Computed Redesign of an Antibody Fv Against an ANTAR Domain-Containing Protein from *Nocardia*

The target was an ANTAR domain-containing protein from *Nocardia*, possibly only one domain of it. The binder was an antibody Fv of one heavy and one light variable domain.

Target sequence: MTIYANSRSMTSSVTVEWAWRAARSEPAWRLSWLPHHLTREQARAGMELAELLGRTDSVADNQEQARADALAGALGLTVQAALSVLHQRMYDRHPRD
Starting design, heavy then light: VH: QVQLQESGPGLVKPSETLSLTCSVSGGSISGYDLTWIRQPPGKGLEWVGYILLEGDIYYNPSLKSRITISVAPSKNHFSLELTSMTAADTAVYYCARIVDEDDELYMYWGQGTLVTVSS VL: DIVMTQSPVSLPVTPGEPASISCNSSQSLQKDPGFAFLDWYLQKPGQSPKLMIYLFSNRAFGVPDRFSGSGSGTDFTLKISRVEAEDVGVYYCMQMLHGLSTFGPGTRVDIK

In silico complex, binder last:
């Protein structure tokens, strides 16, 4: 189990990205890496996608690609668009130099 | 309208296993976060475990090796088992369902059931 | 782990007067401006706890507007503008930033 959640927030043991309930009515949730409000289901999908795309080892198979596509689709994104946003955020936080 | 009720033994011998069931009426457990919370007499509240509507379950780290929480959606119940009971586990045990819909945020709590560990 | 503390431990009150309860966390409960992951509960004598304030400043359903929450970072306050007899009990703060939440030790409010 890598995602820890309650009725207010979602955090992860493998990514620094997180989600929180920001509003009273749906869509009530936000992700640290997207600017708009999301449903709880979409926020969970965004957390799972951030974990999947943030992995340090490259293991590609059809099931993982299909899962990444489904998660990104739930957010209205392509996998490539999501990866671009997440990669830029990693660089901005910790540009090794 | 939604009511939660804890059931199980009020008295448990040291080293035995506590088994509690939370029965829900007037509403469903499916689609909601569920919790167990306890309160030793005269002391504060302590989370025991948390069940996400997505199906993940996690436990208080101090109790983790002794806890099992399960959900029986077909019976509209969820349960707590706590092994190797000691006097430190004497507490009122509460179950709760968390509601977070349509600008309403509140918890439905059971009345609580006192569990005493008697040596 | 996030450690929660509360002060005072016991607060005797006179009906009609204001009351203030403090809660402090060992880590910031605020990851974004305007949101802090702290809830307040009231446990009246002989009853189960009830949610009073969520996300540091929002009143829960049915909670009178004499109750208000404020704070930021690690420091939070629950205020009762005019205490009523039914407000007696133990007030707990609770962090909701991490999945398994932690409660503060409680502040007992009693009529003097």
């Amino acid at each position: 189990m890598t995602i820890y959640a309650n009725s207010r927030s979602m955090t992860s043991s493998v990514t620094v990205e997180w989600a929180w309930r920001a509003a009273r009515s749906e869509p009530a949730w936000r992700l640290s890496w997207l600017p708009h409000h999301l449903t709880r289901e979409q926020a969970r999908a965004g957390m799972e996608l951030a974990e999947l795309l943030g992995r340090t080892d490259s293991v590609a198979d059809n099931q993982e690609q299909a899962r990444a596509d489904a998660l990104a689709g739930a957010l209205g994104l392509t996998v490539q668009a999501a990866l671009s946003v997440l990669h830029q955020r990693m660089y901005d936080r910790h540009p090794r130099d | 309208q939604v009511q939660l009720q804890e059931s199980g033994p009020g008295l448990v011998k040291p080293s035995e296993t506590l088994s509690l069931t939370c029965s829900v009426s007037g509403g469903s457990i499916s689609g909601y976060d569920l919790t167990w919370i306890r309160q030793p007499p005269g002391k504060g509240l302590e989370w025991v475990g948390y069940i996400l509507l997505e199906g993940d379950i996690y436990y208080n780290p101090s109790l983790k090796s002794r806890i099992t929480i399960s959900v029986a959606p077909s019976k509209n119940h969820f349960s707590l088992e706590l092994t190797s009971m000691t006097a430190a586990d004497t507490a009122v045990y509460y179950c709760a369902r968390i509601v977070d819909e349509d600008d309403e945020l509140y918890m439905y709590w059971g009345q609580g059931t006192l569990v005493t560990v008697s040596s | 782990d996030i450690v929660m503390t509360q002060s005072p431990v016991s607060l005797p009150v006179t009906p009609g007067e204001p009351a203030s309860i403090s809660c402090n966390s060992s880590q910031s409960l605020q990851k974004d401006p305007g949101f802090a992951f702290l809830d307040w509960y009231l446990q009246k004598p002989g009853q189960s706890p009830k949610l009073m304030i969520y996300l540091f400043s929002n009143r829960a359903f049915g909670v009178p507007d004499r109750f208000s929450g404020s704070g930021s970072g690690t420091d939070f306050t629950l205020k009762i503008s005019r205490v009523e007899a039914e407000d007696v009990g133990v007030y707990y703060c609770m962090q909701m930033l991490h999945g398994l939440s932690t409660f503060g030790p409680g502040t007992r409010v009693d009529i003097k």

Every structure and every effect on binding described here was calculated; none was measured. Residues are numbered sequentially along each chain, and binder residues are marked heavy or light.

The target site combined strands and loops near the N-terminus (M1 to T11, W18 to E26, W29) with a helix carrying R40, E41 and R44. It was rich in arginine, with an apolar patch around W18 and W20. In the starting model, heavy D33 and E54 formed salt bridges with target R40, heavy D56 with R44, heavy D100 with R21 and light D39 with R8. Light F35 and F37 packed against W20, and light M96 lay against N6 and R8.

1. Design 1 combined heavy L53->Q and Y58->Q in CDR-H2 with heavy D103->G in CDR-H3. It ranked higher than the starting design and became the current lead. Q53 still packed against target R40, and Q58 kept its contacts with M1 and A5. D103 had packed against R24 and S25; G103 instead made a backbone-to-backbone hydrogen bond with R24, and neighboring heavy E104 gained a salt bridge to R24. That new charge pairing may have contributed, but the three mutations cannot be separated.

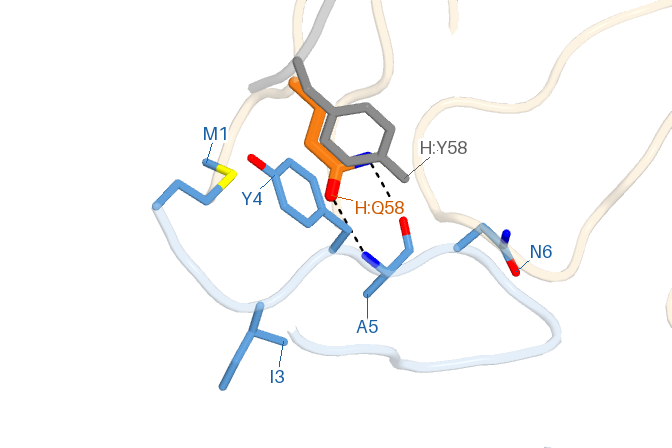
Close-up of heavy Y58->Q near target M1, I3, Y4, A5 and N6, with the old side chain gray, the new one orange and target residues blue. In every panel, a dashed line is a polar contact in that particular model; the text counts only contacts that most of the models share.

2. Design 2 carried heavy D102->N in CDR-H3. By the score it was level with the current lead, so the mutation was predicted to be harmless, and the lead was kept. D102 had made only slight contact with target R24. N102 formed a backbone hydrogen bond to R24, while heavy E104 lost its salt bridge to the same residue. The gain and the loss may have offset each other.

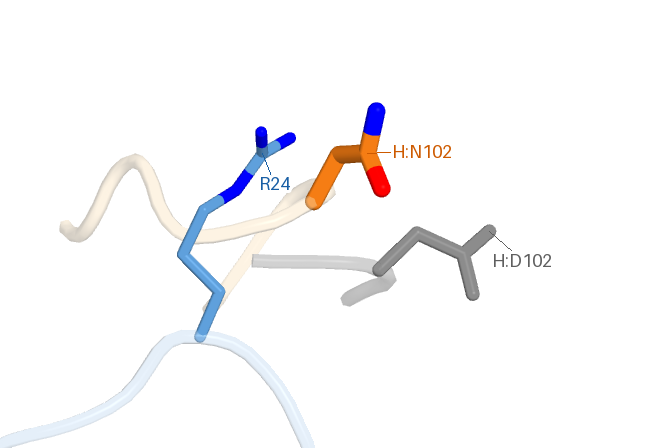
Close-up of heavy D102->N beside target R24.

3. Design 3 paired light L97->A with light G99->D, both in CDR-L3. It was inferior to the current lead by the score, and the lead stood. The backbone hydrogen bond from L97 to target S9 disappeared, leaving A97 with a light touch on T11. G99 had lain near Y4, A5, N6 and T11, whereas D99 kept only slight contact with Y4. A larger, charged side chain may have suited this close-fitting spot poorly, though the pair was not separated.

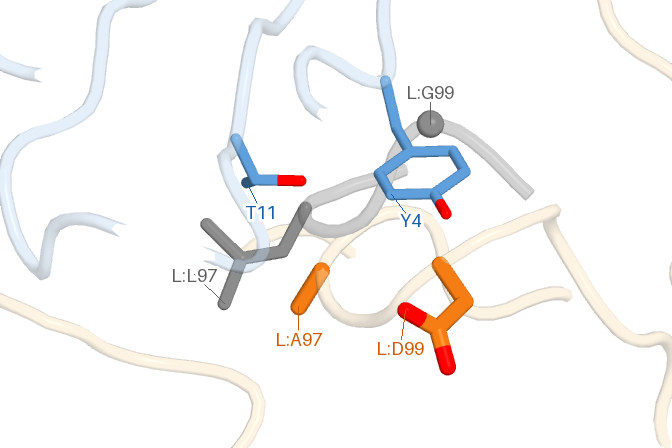
Close-up of light G99->D and L97->A near target Y4 and T11, with the old binder laid onto the new pose.

4. Design 4 joined heavy Y50->W in CDR-H2 to light M96->W and L100->A in CDR-L3. It ranked far lower, and the current lead was retained. In the lead, Y50 packed against target N6 and hydrogen-bonded to the backbone of S7, M96 contacted N6, R8 and S9, and L100 packed against Y4. The mutant gave no reliable modelled arrangement, so no new contacts can explain the drop. The bulk of two added tryptophans is one possible cause.

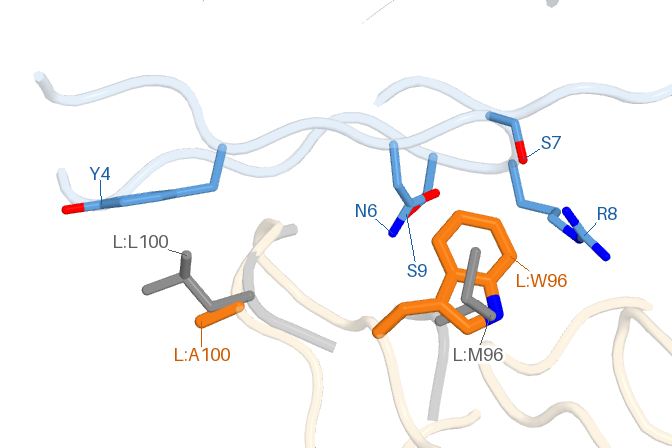
Close-up of light M96->W and L100->A near target Y4, N6, S7, R8 and S9, with the variant laid onto the earlier design's pose.

5. Design 5 combined heavy D33->K in CDR-H1, light D39->T in CDR-L1 and light H98->N in CDR-L3. The set was predicted to be strongly harmful, and the current lead was unchanged. D33 had formed a salt bridge with target R40, and D39 one with R8; H98 had only slight contact with Y4, N6 and T11. The mutant's binding pose could not be modelled with confidence. Replacing two acids that faced arginines, one of them with a lysine, plausibly weakened the charge match.

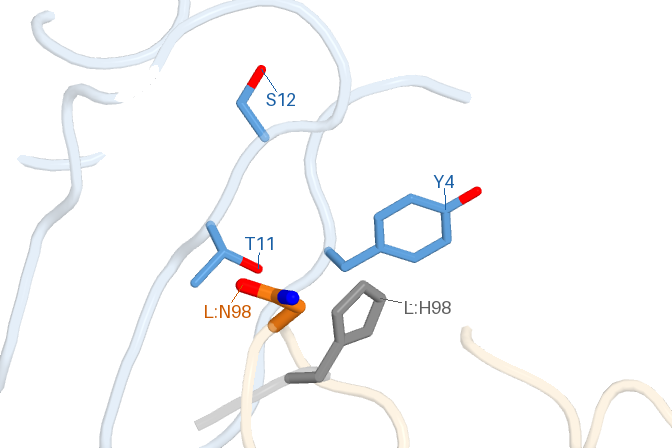
Close-up of light H98->N near target Y4, T11 and S12, with the variant laid onto the earlier design's pose.

6. Design 6 brought together light F37->L in CDR-L1 and light M96->Q and L100->T in CDR-L3. It ranked lower than the current lead, which was kept. F37 had packed against target R8, S9, W18 and W20; L37 reached only T11. Q96 kept a hydrogen bond to R8 but lost the contacts with N6 and S9, and T100 lost L100's packing against Y4. Heavy E54 gained a salt bridge with R44, while heavy D33 lost its own with R40. Reduced apolar packing is a likely factor.

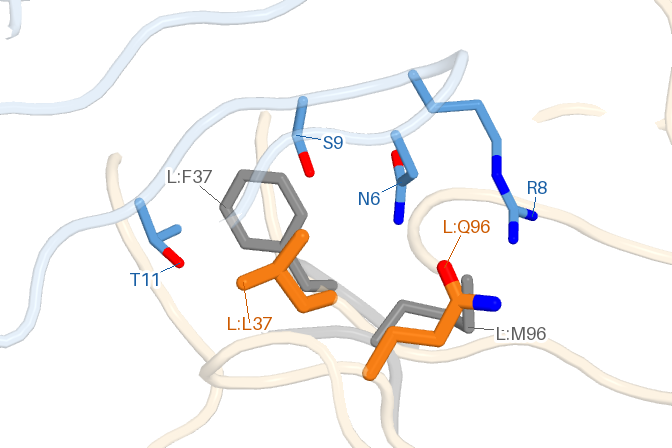
Close-up of light M96->Q and F37->L near target N6, R8, S9 and T11, with the old binder laid onto the new pose.

7. Design 7 carried heavy I98->L, D100->Y and D102->H, all in CDR-H3. By the score it was inferior, and the current lead remained. L98 touched the target as lightly as I98 had. Y100 still packed against target R21 but no longer offered the salt bridge made by D100, H102 made no steady contact, and heavy G103 lost its backbone bond with R24. Loss of negative charge beside arginines may explain part of the decline.

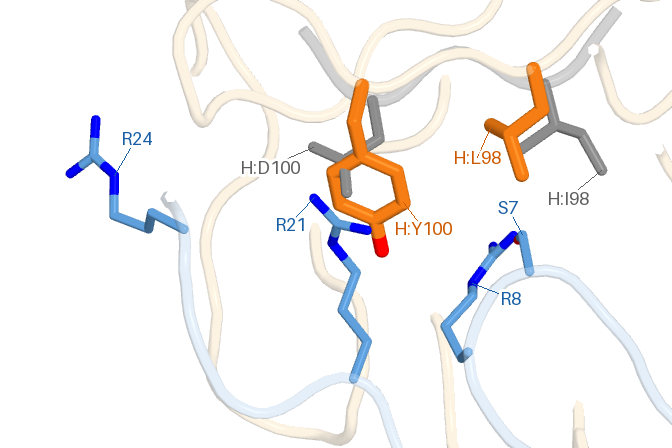
Close-up of heavy D100->Y and I98->L near target S7, R8, R21 and R24.

8. Design 8 paired light D32->S with light F37->L, both in CDR-L1. It was superior to the current lead and replaced it. S32 only grazed target W18, against which D32 had packed. L37 made slight contact with S9, T11 and W18, less than F37 had made, and light M96 no longer packed against N6. The contacts therefore shrank and do not explain the improvement. F37->L had also been present in design 6, so its effect may depend on its companions.

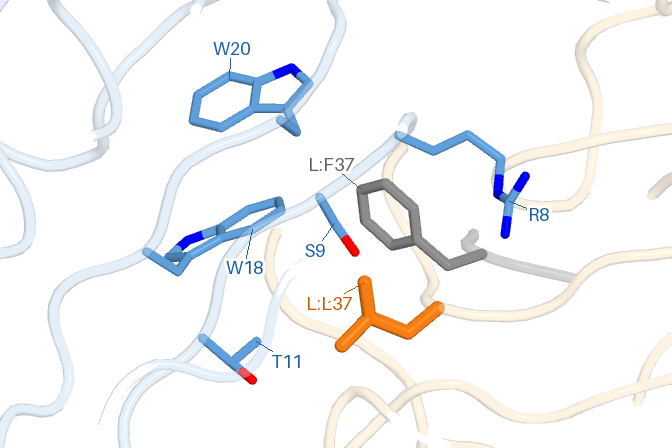
Close-up of light F37->L near target R8, S9, T11, W18 and W20.

9. Design 9 tested light F35->I in CDR-L1 alone. The mutation was predicted to be helpful, and the design became the current lead. I35 packed against target W18 and W20 just as F35 had. An aromatic ring was evidently not required here, and a smaller apolar side chain may fit better, although the contacts do not show why.

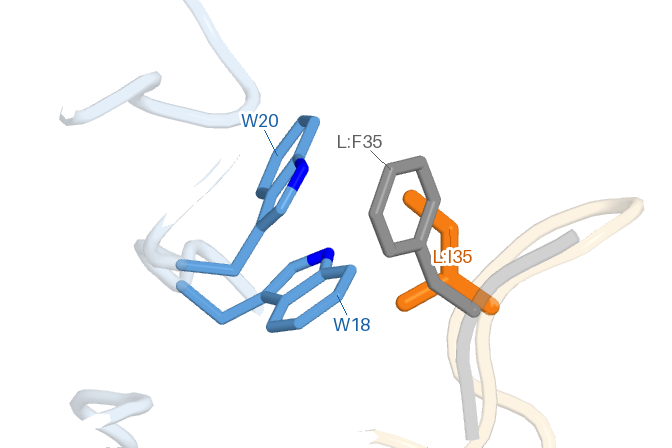
Close-up of light F35->I against target W18 and W20.

10. Design 10 combined heavy M107->R in CDR-H3 with light L37->A in CDR-L1. It ranked far lower, and the current lead was kept. M107 had lightly touched target R8, and L37 had packed against W18; neither replacement held steady contact. Light D39 and Y54 also stopped packing against R8, while light M96 and L97 gained backbone hydrogen bonds to N6 and S9. Trimming leucine to alanine probably cost apolar contact, but the share of each mutation is unknown.

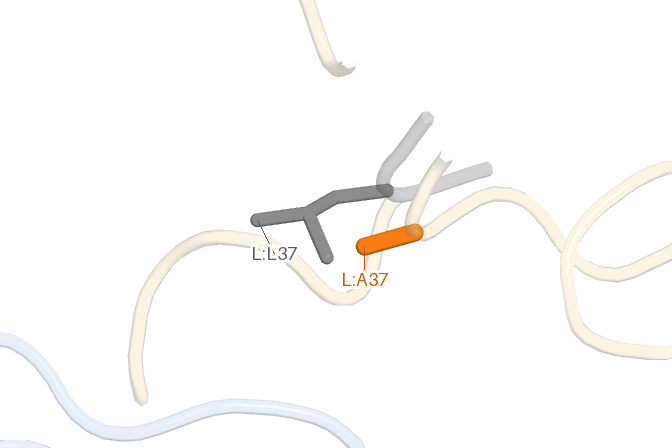
Close-up of light L37->A, with the old binder laid onto the new pose and no target residue close enough to be drawn.

11. Design 11 joined heavy E54->D in CDR-H2 to light N58->D in CDR-L2 and light H98->N in CDR-L3. The combination was far inferior by the score, and the current lead stood. E54 had bridged target R40; D54 bridged R44 instead. D58 lightly touched R24, and N98 did the same with Y4 and T11. Packing by heavy Q58 on M1, light Y54 on R8 and light L55 on W20 was lost. The changed salt bridge may have mattered, but this design alone could not show it.

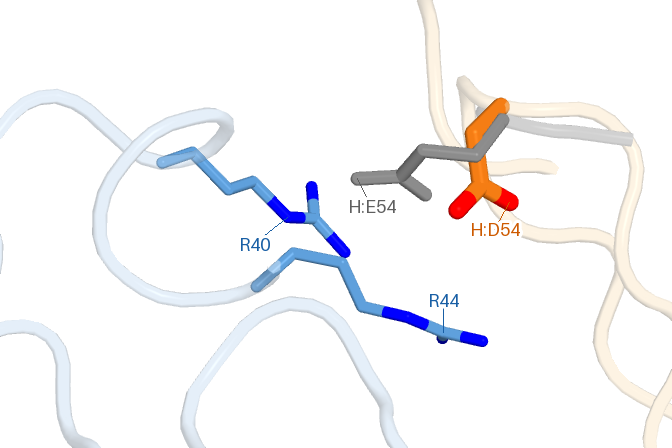
Close-up of heavy E54->D near target R40 and R44.

12. Design 12 carried heavy D100->I and E104->Y in CDR-H3 with light D39->E in CDR-L1. It ranked lower than the current lead, which was retained. I100 packed against target S7 and R21 but gave up D100's salt bridge with R21. Y104 kept contact with R24 without a charge, and E39 preserved the salt bridge with R8. Heavy D33 and D56 also lost their salt bridges with R40 and R44. Fewer acids facing arginines is the simplest reading.

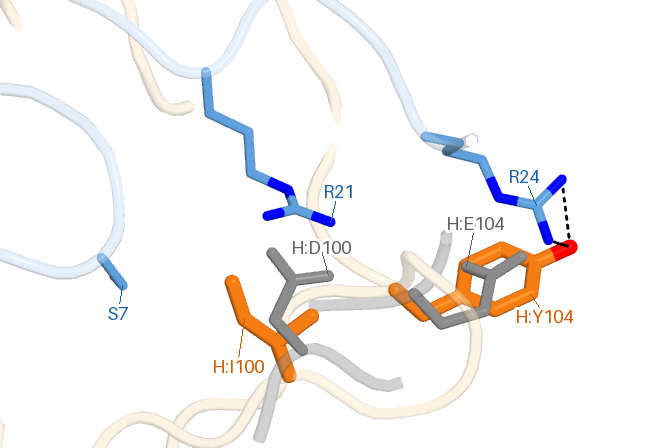
Close-up of heavy D100->I and E104->Y near target S7, R21 and R24.

13. Design 13 tested heavy E54->D in CDR-H2 by itself. The mutation was predicted to be severely harmful, and the current lead was unchanged. As in design 11, the salt bridge moved from target R40 to R44. Heavy D100 and light M96 gained packing against R21 and R8, without rescuing the score. Charge was conserved, so the shorter side chain is the likely problem.

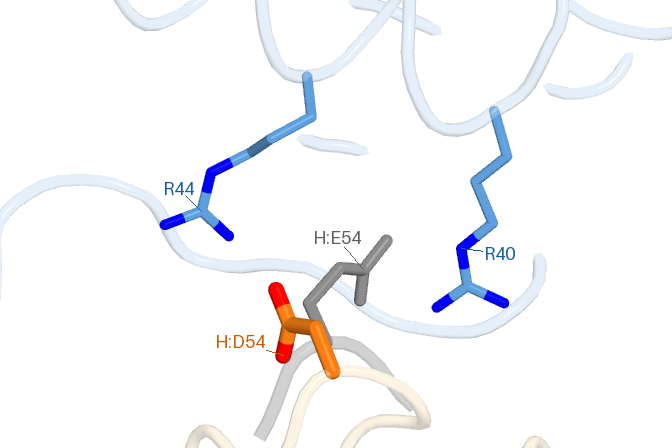
Close-up of heavy E54->D alone, near target R40 and R44.

14. Design 14 combined heavy G103->M in CDR-H3, light Y54->F in the framework and light M96->P in CDR-L3. It ranked far below the current lead, which was kept. G103 had made backbone hydrogen bonds with target R21 and R24, Y54 had packed against R8 and hydrogen-bonded to R21, and M96 had touched N6, R8, S9 and T11 lightly. No trustworthy pose emerged for the mutant, so its contacts cannot account for the loss. Phenylalanine does lack the hydroxyl of tyrosine, which may have mattered.

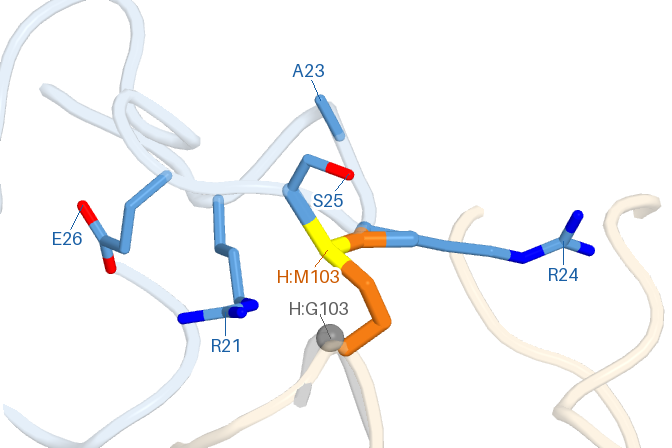
Close-up of heavy G103->M near target R21, A23, R24, S25 and E26.

15. Design 15 paired heavy L105->K in CDR-H3 with light M94->R in CDR-L3. It was inferior by the score, and the current lead remained. L105 had packed against target R8 and M94 had touched it lightly; both replacements lost steady contact. Heavy G103 lost its backbone bonds with R21 and R24, although light M96 gained contacts with N6. Repulsion between the new positive charges and R8 is a reasonable inference.

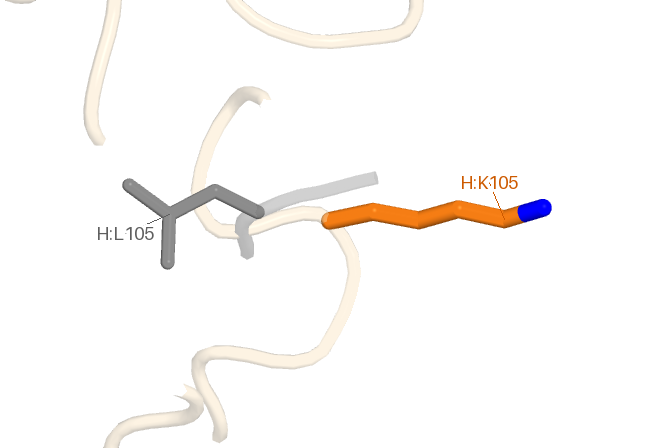
Close-up of heavy L105->K, with the old binder laid onto the new pose and no target residue close enough to be drawn.

16. Design 16 combined heavy D100->E in CDR-H3 with light N58->D in CDR-L2 and light H98->N in CDR-L3. It ranked higher than the current lead and took its place. E100 formed salt bridges with both target R21 and R40 and a hydrogen bond to W29, where D100 had paired with R21 alone. D58 packed against A23, and N98 hydrogen-bonded to T11. Hydrogen bonds from heavy D33 and Y50 to the backbone of S7 were lost. The longer acid's wider reach may have helped, but the three mutations were not separated.

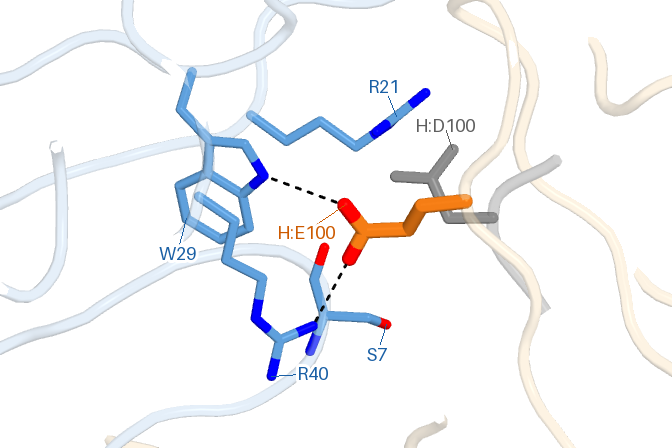
Close-up of heavy D100->E near target S7, R21, W29 and R40.

Design 16 was the best overall and was predicted to be far superior to the starting design. It carried heavy L53->Q, Y58->Q, D100->E and D103->G, and light D32->S, F35->I, F37->L, N58->D and H98->N.

Final design, heavy then light: VH: QVQLQESGPGLVKPSETLSLTCSVSGGSISGYDLTWIRQPPGKGLEWVGYILQEGDIQYNPSLKSRITISVAPSKNHFSLELTSMTAADTAVYYCARIVEEDGELYMYWGQGTLVTVSS VL: DIVMTQSPVSLPVTPGEPASISCNSSQSLQKSPGIALLDWYLQKPGQSPKLMIYLFSDRAFGVPDRFSGSGSGTDFTLKISRVEAEDVGVYYCMQMLNGLSTFGPGTRVDIK

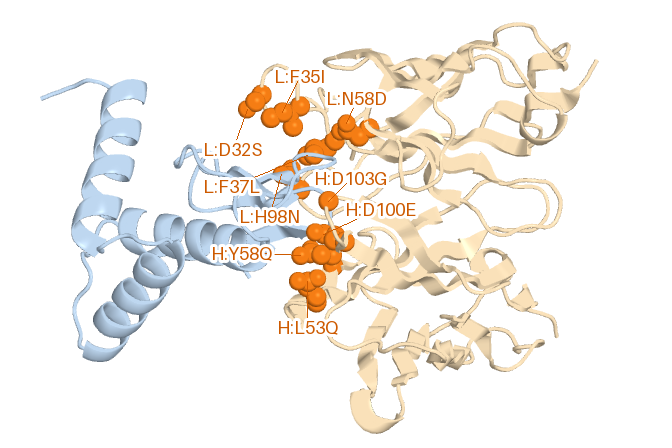
The whole final complex, with the target pale blue, the binder pale orange and the side chains that differ from the start shown as orange spheres.

What this target wants from a binder, so far as the predictions show, is negative charge set against its arginines. In the final model, heavy D33, E54 and E100 met target R40, heavy D56 met R44, heavy E100 and E104 met R21 and R24 respectively, and light D39 met R8. Length mattered as well as charge. At heavy 54 glutamate was clearly favored over aspartate, the one acid swap tested alone. At heavy 100 glutamate was carried forward, while tyrosine and isoleucine appeared only in lower-ranked sets.

Near W18 and W20, the predictions favored modest apolar side chains: isoleucine at light 35, supported by a single mutation, and more tentatively leucine at light 37. Heavy L105 supplied apolar contact with R8. Glycine at heavy 103 allowed backbone bonding along R21 to E26. Light M96 was best left alone, since tryptophan, glutamine and proline there all belonged to losing combinations.

The predictions advised against lysine or arginine facing the target's arginines, as every design that introduced one ranked lower, always with other mutations present. Contact counts were an imperfect guide, because design 8 improved while its listed contacts shrank.